# Fitting a nanobody to ribosomal protein L22e

This site on ribosomal protein L22e from Pucciniales poses a mixed chemical problem. Acidic side chains lie among hydrophobic ones, and several loops expose their backbone. A binder has to cover the greasy parts while finding partners for the polar groups it buries.

Target sequence: MTSKAAVSHKFFVDFKKPASDGVFDGPAFEKFLHDRIKVDGRAGQLGDKIKIQSEGVHKLSVSSTIPFSKRYLKYLTKKFLKKHQIRNYIRVIASSKNTYELRYFLVDEPDAEEEDDA

Starting nanobody: QVQLQESGGGLVQAGGSLRLSCAASGSISDSAIWTWYRQAPGKQREWVATMFPSGSLNYASSVEGRFTLSRDNAKNTVYLQMNSLKPEDTAVYYCNLLQDRVRYWGQGTQVTVSS

The two are predicted to dock like this:
């Protein structure tokens, strides 16, 4: 909400399993985030306020010097999954305080409820 | 239920070509994801190529430019055209279909590339 804090936020999305299986395109996700994250109400103009970095081929980070919530990252991740028609198969799970993990949601596996972590 | 049948494997010399087929029986969803994997002896199964419901294609870097994924909409069949084959491509190739939160696997087809 406010940009008064100079403290950076850093969140991760771990997509190791679906990416290694070929059902998740990490580079496309990185571009999607770049194009969709809004700064001052405008998408795709990240400037020096938001940095998206690949952390190997199976994970990326989003760093911010402005207000940027973990929930906003979850929302955008779900949008990407819906755009590529894989939302029915993949869930966005909080695996730690600063990390979401993409896991399969399959009939023969226990259902994992999607949770927001602050 | 869905059953998958791979075909088209065989022995080929390096530099040659093969076309693998994966035919599905049963009802195929518009949201299905078709994937090819391969497994060489003593190695972990690795991803080769994916056709997303949108029609977008994605390839492992080791095969990009040499392998082409395509589909015959009328026959519920996907194809993997493998060109410029290398001995490193030797493996059992498996077709996988993900739909309605269920994975379906074929039995695999052997591809052997001699040098």
């Amino acid at each position: 909400m406010t940009s008064k804090a100079a403290v950076s936020h850093k969140f991760f999305v771990d997509f190791k399993k679906p990416a290694s299986d070929g059902v998740f395109d990490g580079p496309a996700f990185e571009k999607f985030l770049h194009d969709r994250i809004k700064v001052d109400g405008r998408a795709g103009q990240l400037g020096d306020k938001i940095k998206i970095q690949s952390e190997g081929v199976h994970k990326l980070s989003v760093s911010s010097t402005i207000p940027f919530s973990k929930r906003y990252l979850k929302y955008l991740t779900k949008k990407f999954l819906k755009k590529h028609q894989i939302r029915n198969y993949i869930r966005v799970i909080a695996s730690s305080k600063n990390t979401y993990e993409l896991r399969y949601f399959l009939v023969d596996e226990p259902d994992a409820e999607e949770e927001d972590d602050a | 239920q869905v059953q998958l049948q791979e075909s088209g494997g065989g022995l080929v010399q390096a530099g040659g070509s093969l076309r693998l087929s994966c035919a599905a029986s049963g009802s195929i969803s518009d949201s299905a994801i078709w994937t090819w994997y391969r497994q060489a002896p003593g190695k972990q199964r690795e991803w080769v190529a994916t056709m997303f419901p949108s029609g977008s294609l994605n390839y492992a870097s080791s095969v990009e430019g040499r392998f082409t994924l395509s589909r015959d909409n009328a026959k519920n069949t996907v194809y993997l055209q493998m060109n410029s084959l290398k001995p490193e491509d030797t493996a059992v190739y498996y077709c996988n279909l993900l739909q309605d939160r269920v994975r379906y696997w074929g039995q695999g087809t052997q591809v052997t590339v001699s040098s």

All structures and binding effects here come from computer modelling and scoring, not from measurement. Numbering runs sequentially along each chain, without an antibody scheme. Each step alters the reference, the best design so far. Target residues are marked as such, and all others belong to the binder.

## 1. V102->R

What does a positive charge do in CDR3?

Prediction: The swap is advantageous and becomes the reference. Like valine, arginine packs against target V107, but it also forms a salt bridge with target D108. L98 gains contact with target L106. Arginine probably suits this spot because its hydrocarbon stem covers one neighbour while its charged tip reaches the next.

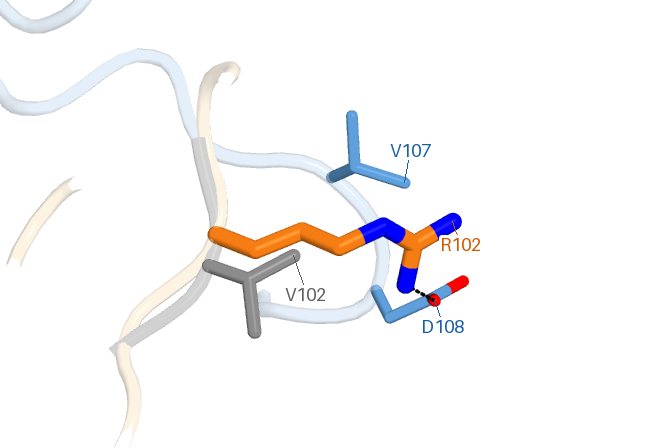
V102->R beside target V107 and D108, with the old side chain gray, the new one orange and target residues blue. Only one of the repeated predictions is pictured each time, with dashes for its possible hydrogen bonds; the text goes by what most predictions agree on, which may be fewer bonds.

## 2. T35->Y/R101->K/R103->S

Can CDR1 take a ring while CDR3 exchanges two arginines?

Prediction: The set is severely damaging, and no reliable pose emerges. In the reference, T35 only grazes target D21, R101 lies along target F105 to V107, and R103 bonds to target Y104 and E109. Serine cannot make a salt bridge, though any of the swaps could be responsible.

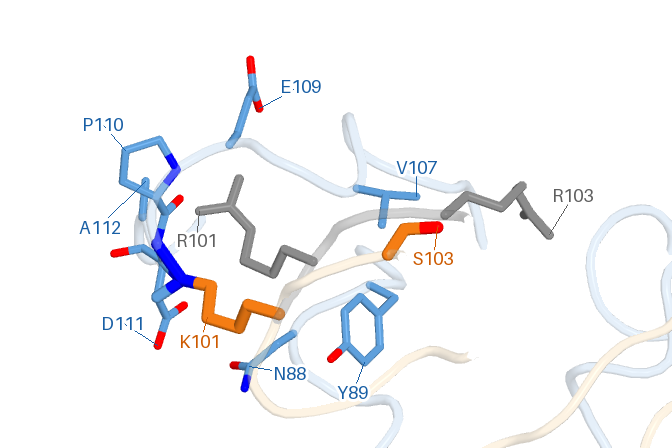
R101->K/R103->S with target N88, Y89, V107 and E109.

## 3. A32->R/I33->L/R102->V

What if CDR1 changes and position 102 returns to valine?

Prediction: Binding diminishes sharply. The salt bridge to target D108 disappears, L33 trades target I86 and Y89 for V23, and R32, like alanine, hardly reaches target Y89. Undoing step 1 probably explains part of the loss.

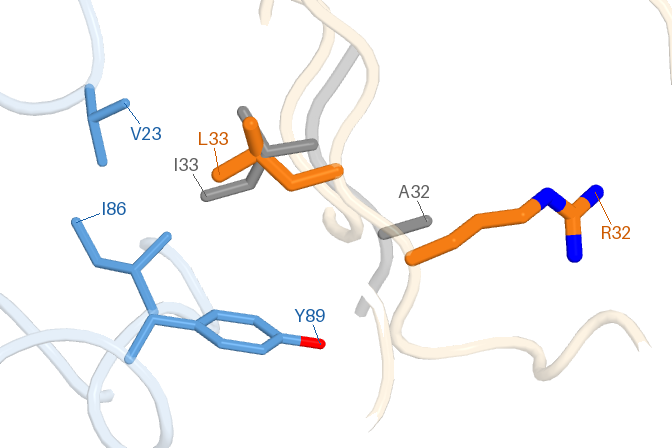
I33->L/A32->R with target V23, I86 and Y89.

## 4. D30->F/S31->K/T50->Y

How do larger side chains fare in CDR1 and CDR2?

Prediction: This variant is far inferior by the score, with no trustworthy pose. D30 is peripheral in the reference, whereas S31 hydrogen-bonds to target Y89 and T50 to the backbone of target G22. Crowding at that glycine is one possible cause.

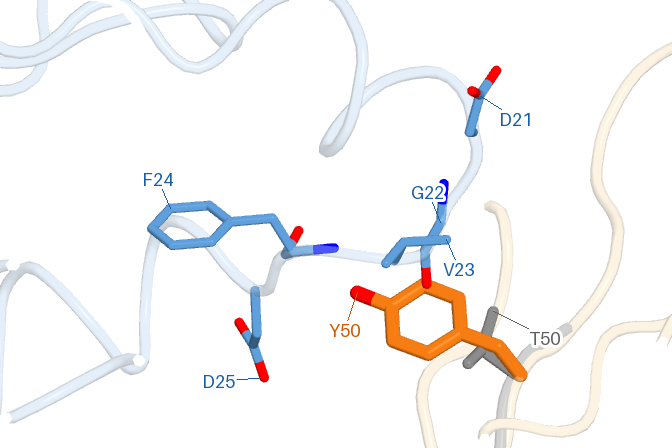
T50->Y, laid onto the earlier design's pose, with target D21 to D25.

## 5. F52->Y/L57->I

What follows from adding a hydroxyl and rebranching a leucine in CDR2?

Prediction: The pair boosts binding and becomes the reference. Y52 keeps phenylalanine's packing on target V23 and I86 and adds hydrogen bonds to the backbone of target G22 and V23. Position 57 makes no lasting contact either way, so the hydroxyl is the likelier cause, although it is not tested alone.

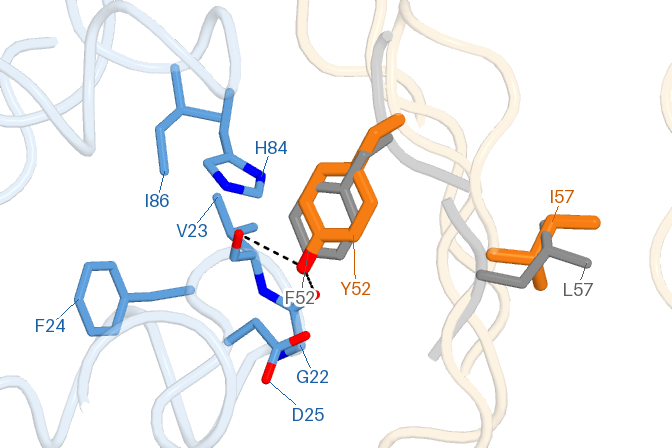
F52->Y/L57->I with target G22, V23 and I86.

## 6. Y52->H/L98->G/R101->W

Can histidine in CDR2 work with glycine and tryptophan in CDR3?

Prediction: Together they are highly damaging. H52 loses target I86 and the bond to target V23. Glycine gives up leucine's packing on target V23, Y89 and L106. W101 moves its backbone pairing from target V107 to N88. The lost hydrophobic cover may outweigh the new contacts.

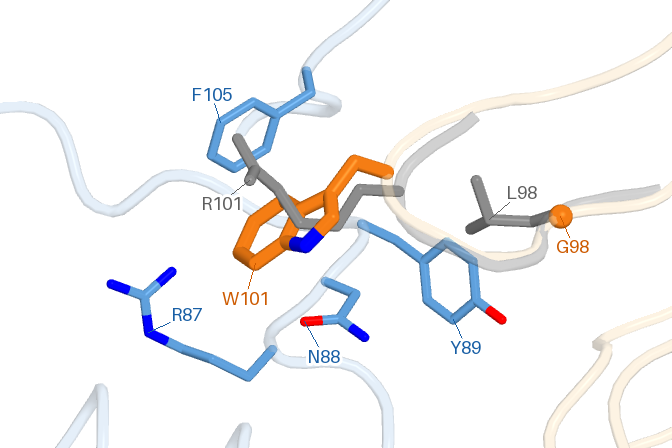
R101->W/L98->G, with the old binder laid onto the new pose, near target R87, N88, Y89 and F105.

## 7. S31->L

What happens when this CDR1 serine turns hydrophobic?

Prediction: The swap is tolerated, scoring about level, and the reference stays. Leucine loses the side-chain hydrogen bond to target Y89, keeps the backbone one and packs on target Q85. Either these changes cancel or neither matters much.

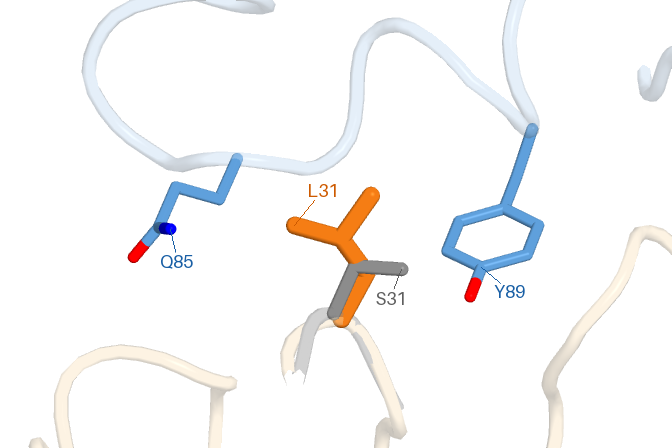
S31->L with target Q85 and Y89.

## 8. Q99->Y/R101->Y/R103->F

How does an aromatic CDR3 perform?

Prediction: It diminishes binding greatly. Y101 keeps much of arginine's packing and Y99 remains marginal. F103 packs on target Y104 and L106 but forfeits salt bridges to target D21 and E109, and L98 loses its backbone bond to target Y89. Rings seem a poor exchange for these polar links.

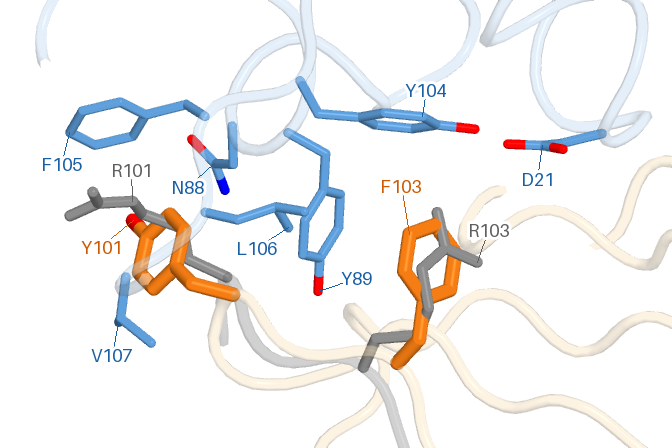
R101->Y/R103->F with target D21 and Y104 to V107.

## 9. N58->P

Does proline suit the end of CDR2?

Prediction: By the score, it is far inferior. Asparagine's hydrogen bond to target D25 gives way to simple packing, and S31 loses its side-chain bond to target Y89. Proline cannot donate a hydrogen bond to the carboxylate and may also distort the binder's backbone.

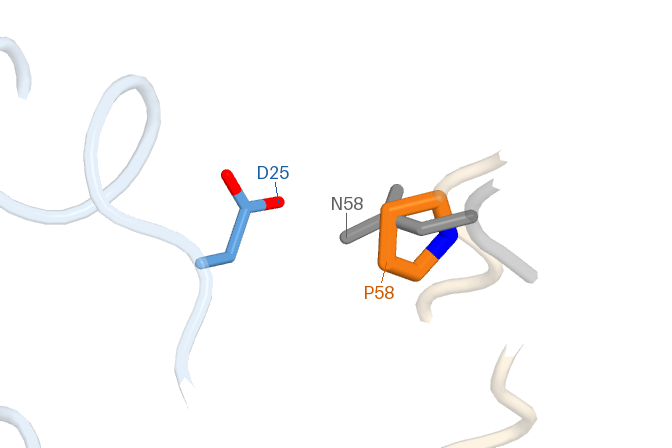
N58->P beside target D25.

## 10. I33->L/R103->D

What does a CDR1 isomer do alongside a charge reversal in CDR3?

Prediction: The combination is very damaging and leaves the pose uncertain. In the reference, I33 packs on target I86 and Y89, while R103 pairs with target D21 and E109. Aspartate would plausibly repel both acids.

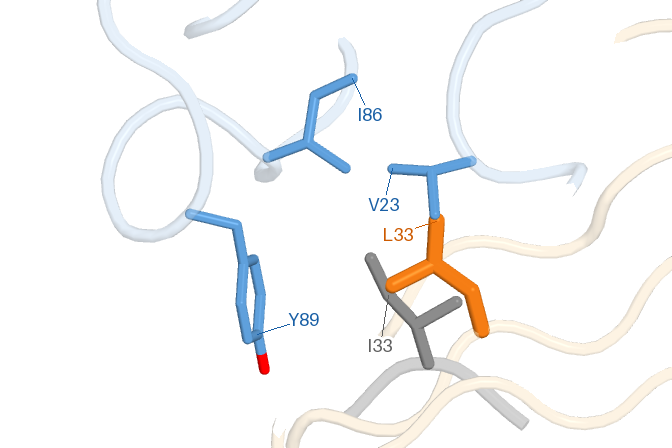
I33->L with target V23, I86 and Y89.

## 11. S31->M/R101->L/R103->N

Can neutral residues replace two CDR3 arginines while CDR1 gains methionine?

Prediction: Binding drops steeply, and the model settles on no dependable pose. Since position 31 accepts leucine, suspicion falls on the swaps at R101, which lines target F105 and V107, and R103, whose salt bridges asparagine cannot reproduce.

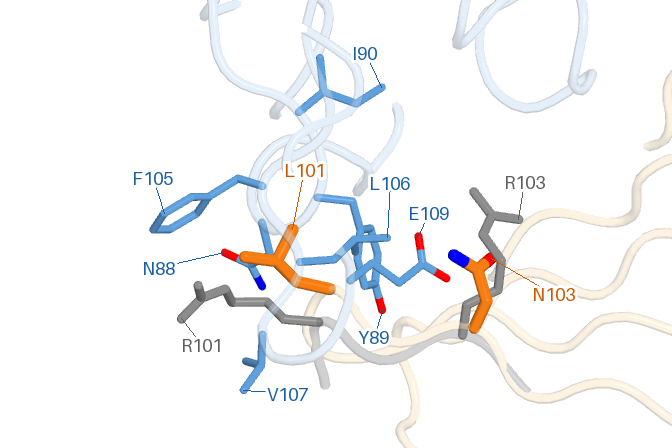
R101->L/R103->N, laid onto the earlier design's pose, with target F105 to V107 and E109.

## 12. S31->G

What if position 31 has no side chain?

Prediction: Glycine is tolerated, with little change, and the reference stands. The backbone hydrogen bond to target Y89 survives. Together with step 7, this suggests that serine's hydroxyl is dispensable.

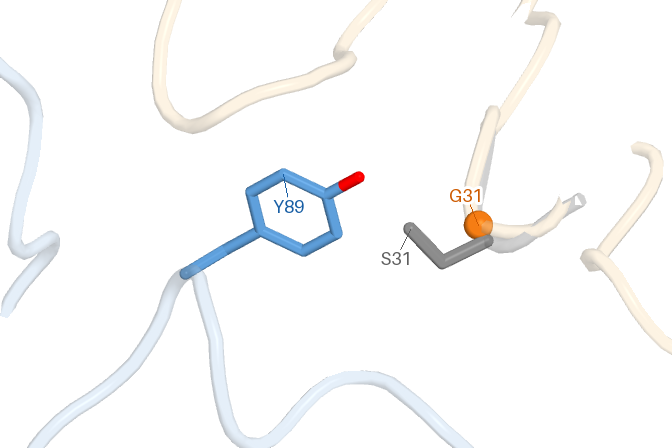
S31->G beside target Y89.

## 13. T50->F

How does a ring fare at the start of CDR2?

Prediction: The swap is strongly damaging. Phenylalanine packs along target G22 to D25, but both position 50 and Y52 lose their bonds to the backbone of target G22. R103 also parts from target E109. The ring appears to displace the polar network despite touching more surface, which would fit step 4 too.

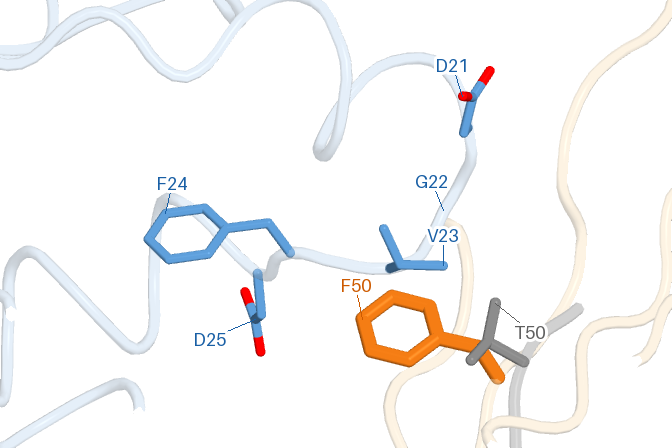
T50->F with target D21 to D25.

## 14. I33->M/D100->P/R103->M

What do methionines in CDR1 and CDR3 do together with a CDR3 proline?

Prediction: The result is far inferior by the score and cannot be placed with confidence. D100 only skims target Y89 and V107 in the reference, but proline could reshape its loop. M103 lacks arginine's charge, and M33 may pack differently against target I86. These effects cannot be separated.

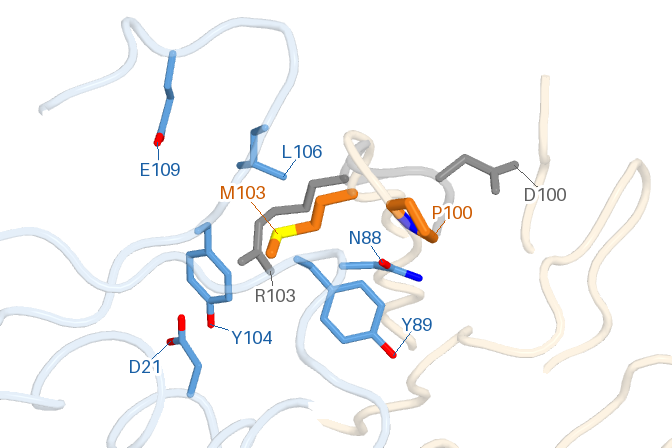
R103->M/D100->P with target D21, Y89, Y104 and E109.

## 15. I33->L/S54->T/Q99->N

What comes of one conservative swap in each CDR?

Prediction: The trio is advantageous and becomes the reference. T54 packs on target H84 and Q85, where serine scarcely makes contact. L33 shifts from target I86 and Y89 to V23, and N99 stays marginal. S31 gains a bond to target N88, while R103 gains target L106 and gives up its bridge to target D21.

Threonine's extra methyl may help, but no swap is isolated. Evidently L33, also present in steps 3 and 10, is not harmful in every setting.

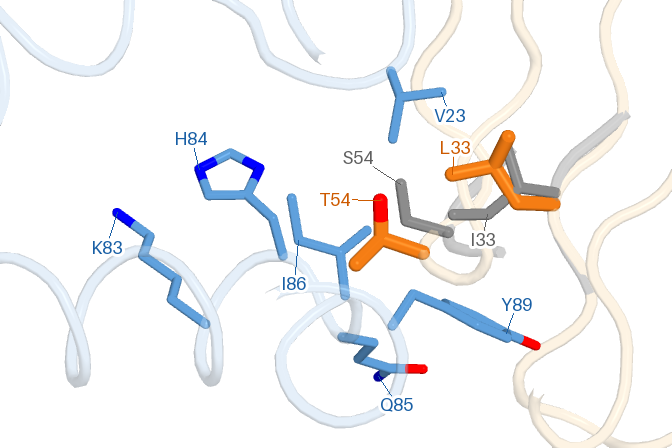
I33->L/S54->T with target V23, H84, Q85, I86 and Y89.

## 16. P53->T

What if the CDR2 proline becomes polar?

Prediction: Binding diminishes. Threonine keeps the packing on target Q85 and adds a hydrogen bond to it, yet T54 loses target H84. Proline's rigidity may hold its neighbour in place.

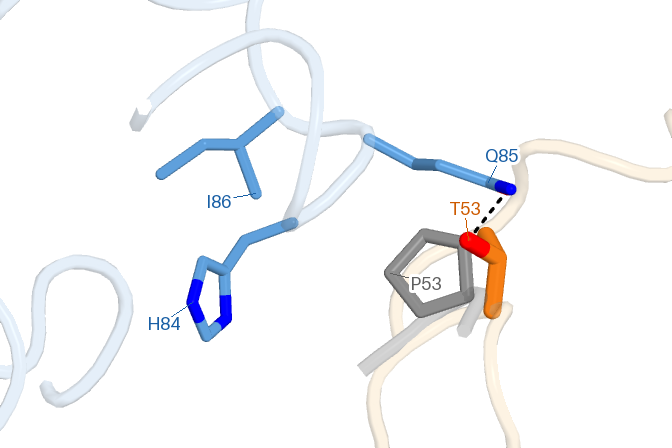
P53->T with target H84, Q85 and I86.

## 17. Y52->F/N58->V/N99->R

Can CDR2 shed two polar groups while CDR3 gains a charge?

Prediction: The set is heavily damaging. F52 loses the bonds to the backbone of target G22 and V23, V58 loses the bond to target D25, and R99 finds no steady partner. This agrees with steps 5 and 9, without showing which loss dominates.

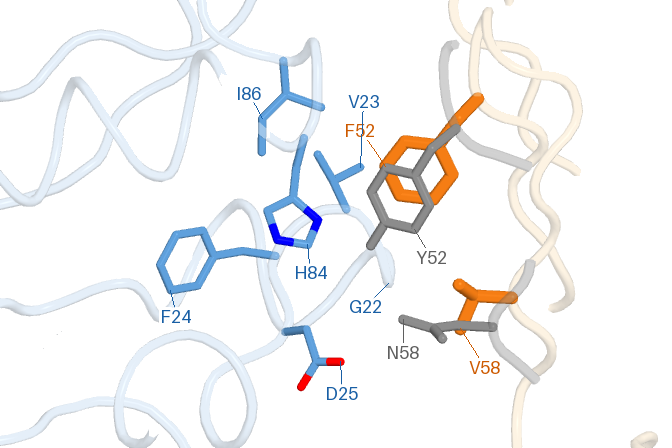
Y52->F/N58->V with target G22, V23, D25 and I86.

## 18. S31->D/L98->G/R101->F

How does an acid in CDR1 combine with glycine and phenylalanine in CDR3?

Prediction: The design ranks far below the reference. D31 still bonds to target N88 and Y89, but G98 loses leucine's packing. F101 touches target N88 and F105 without pairing with target V107, and R103 loses target E109. As in step 6, CDR3 seems to slip from its place.

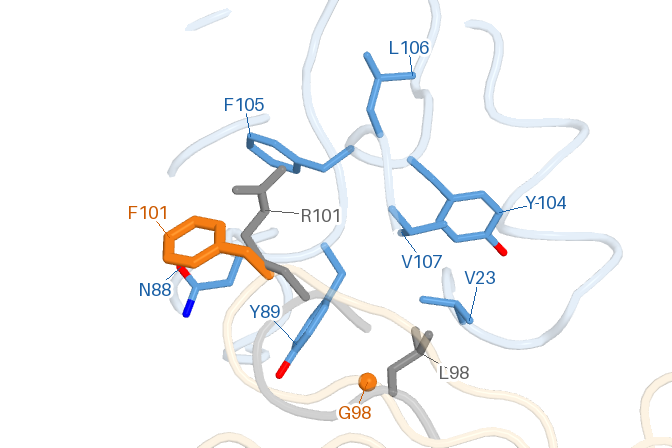
R101->F/L98->G with target V23, N88, Y89 and F105 to V107.

## What this target wants

The best design is that of step 15, carrying I33->L/F52->Y/S54->T/L57->I/Q99->N/V102->R. It is predicted to bind far better than the start, with a confidently modelled interface.

Final sequence: QVQLQESGGGLVQAGGSLRLSCAASGSISDSALWTWYRQAPGKQREWVATMYPTGSINYASSVEGRFTLSRDNAKNTVYLQMNSLKPEDTAVYYCNLLNDRRRYWGQGTQVTVSS

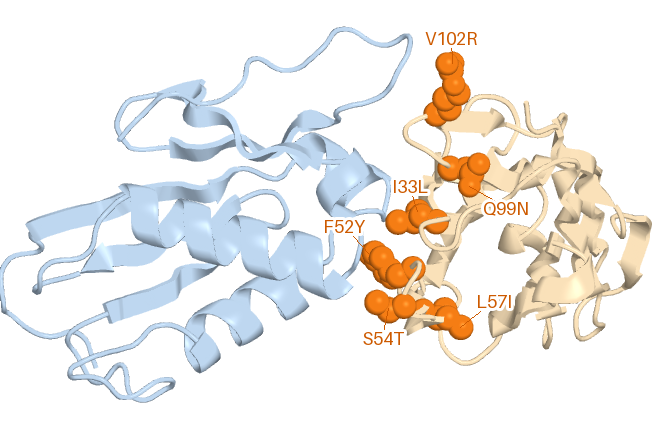
The final complex, with the target pale blue, the binder pale orange and side chains that differ from the start as orange spheres.

Along target D21 to D25, the predictions favor well-fitted hydrogen-bonding side chains: a small T50, Y52 with both ring and hydroxyl, and N58. Framework Y37 and W47, never varied, also cover this stretch. Beside target H84 and Q85 they favor a rigid P53 and perhaps T54.

In CDR3 they favor arginine at 102, reaching target D108. They also support keeping hydrophobic L98 against target V23, Y89 and L106, R101 along target F105 and V107, and positive R103 facing target E109, although these three are only ever changed in combination. Position 31 is permissive, with its backbone bonding to target Y89.

The predictions argue against rings at 50, proline at 58, and sets of swaps that strip L98 or the CDR3 arginines. Added contact appears useful only when the surrounding fit survives.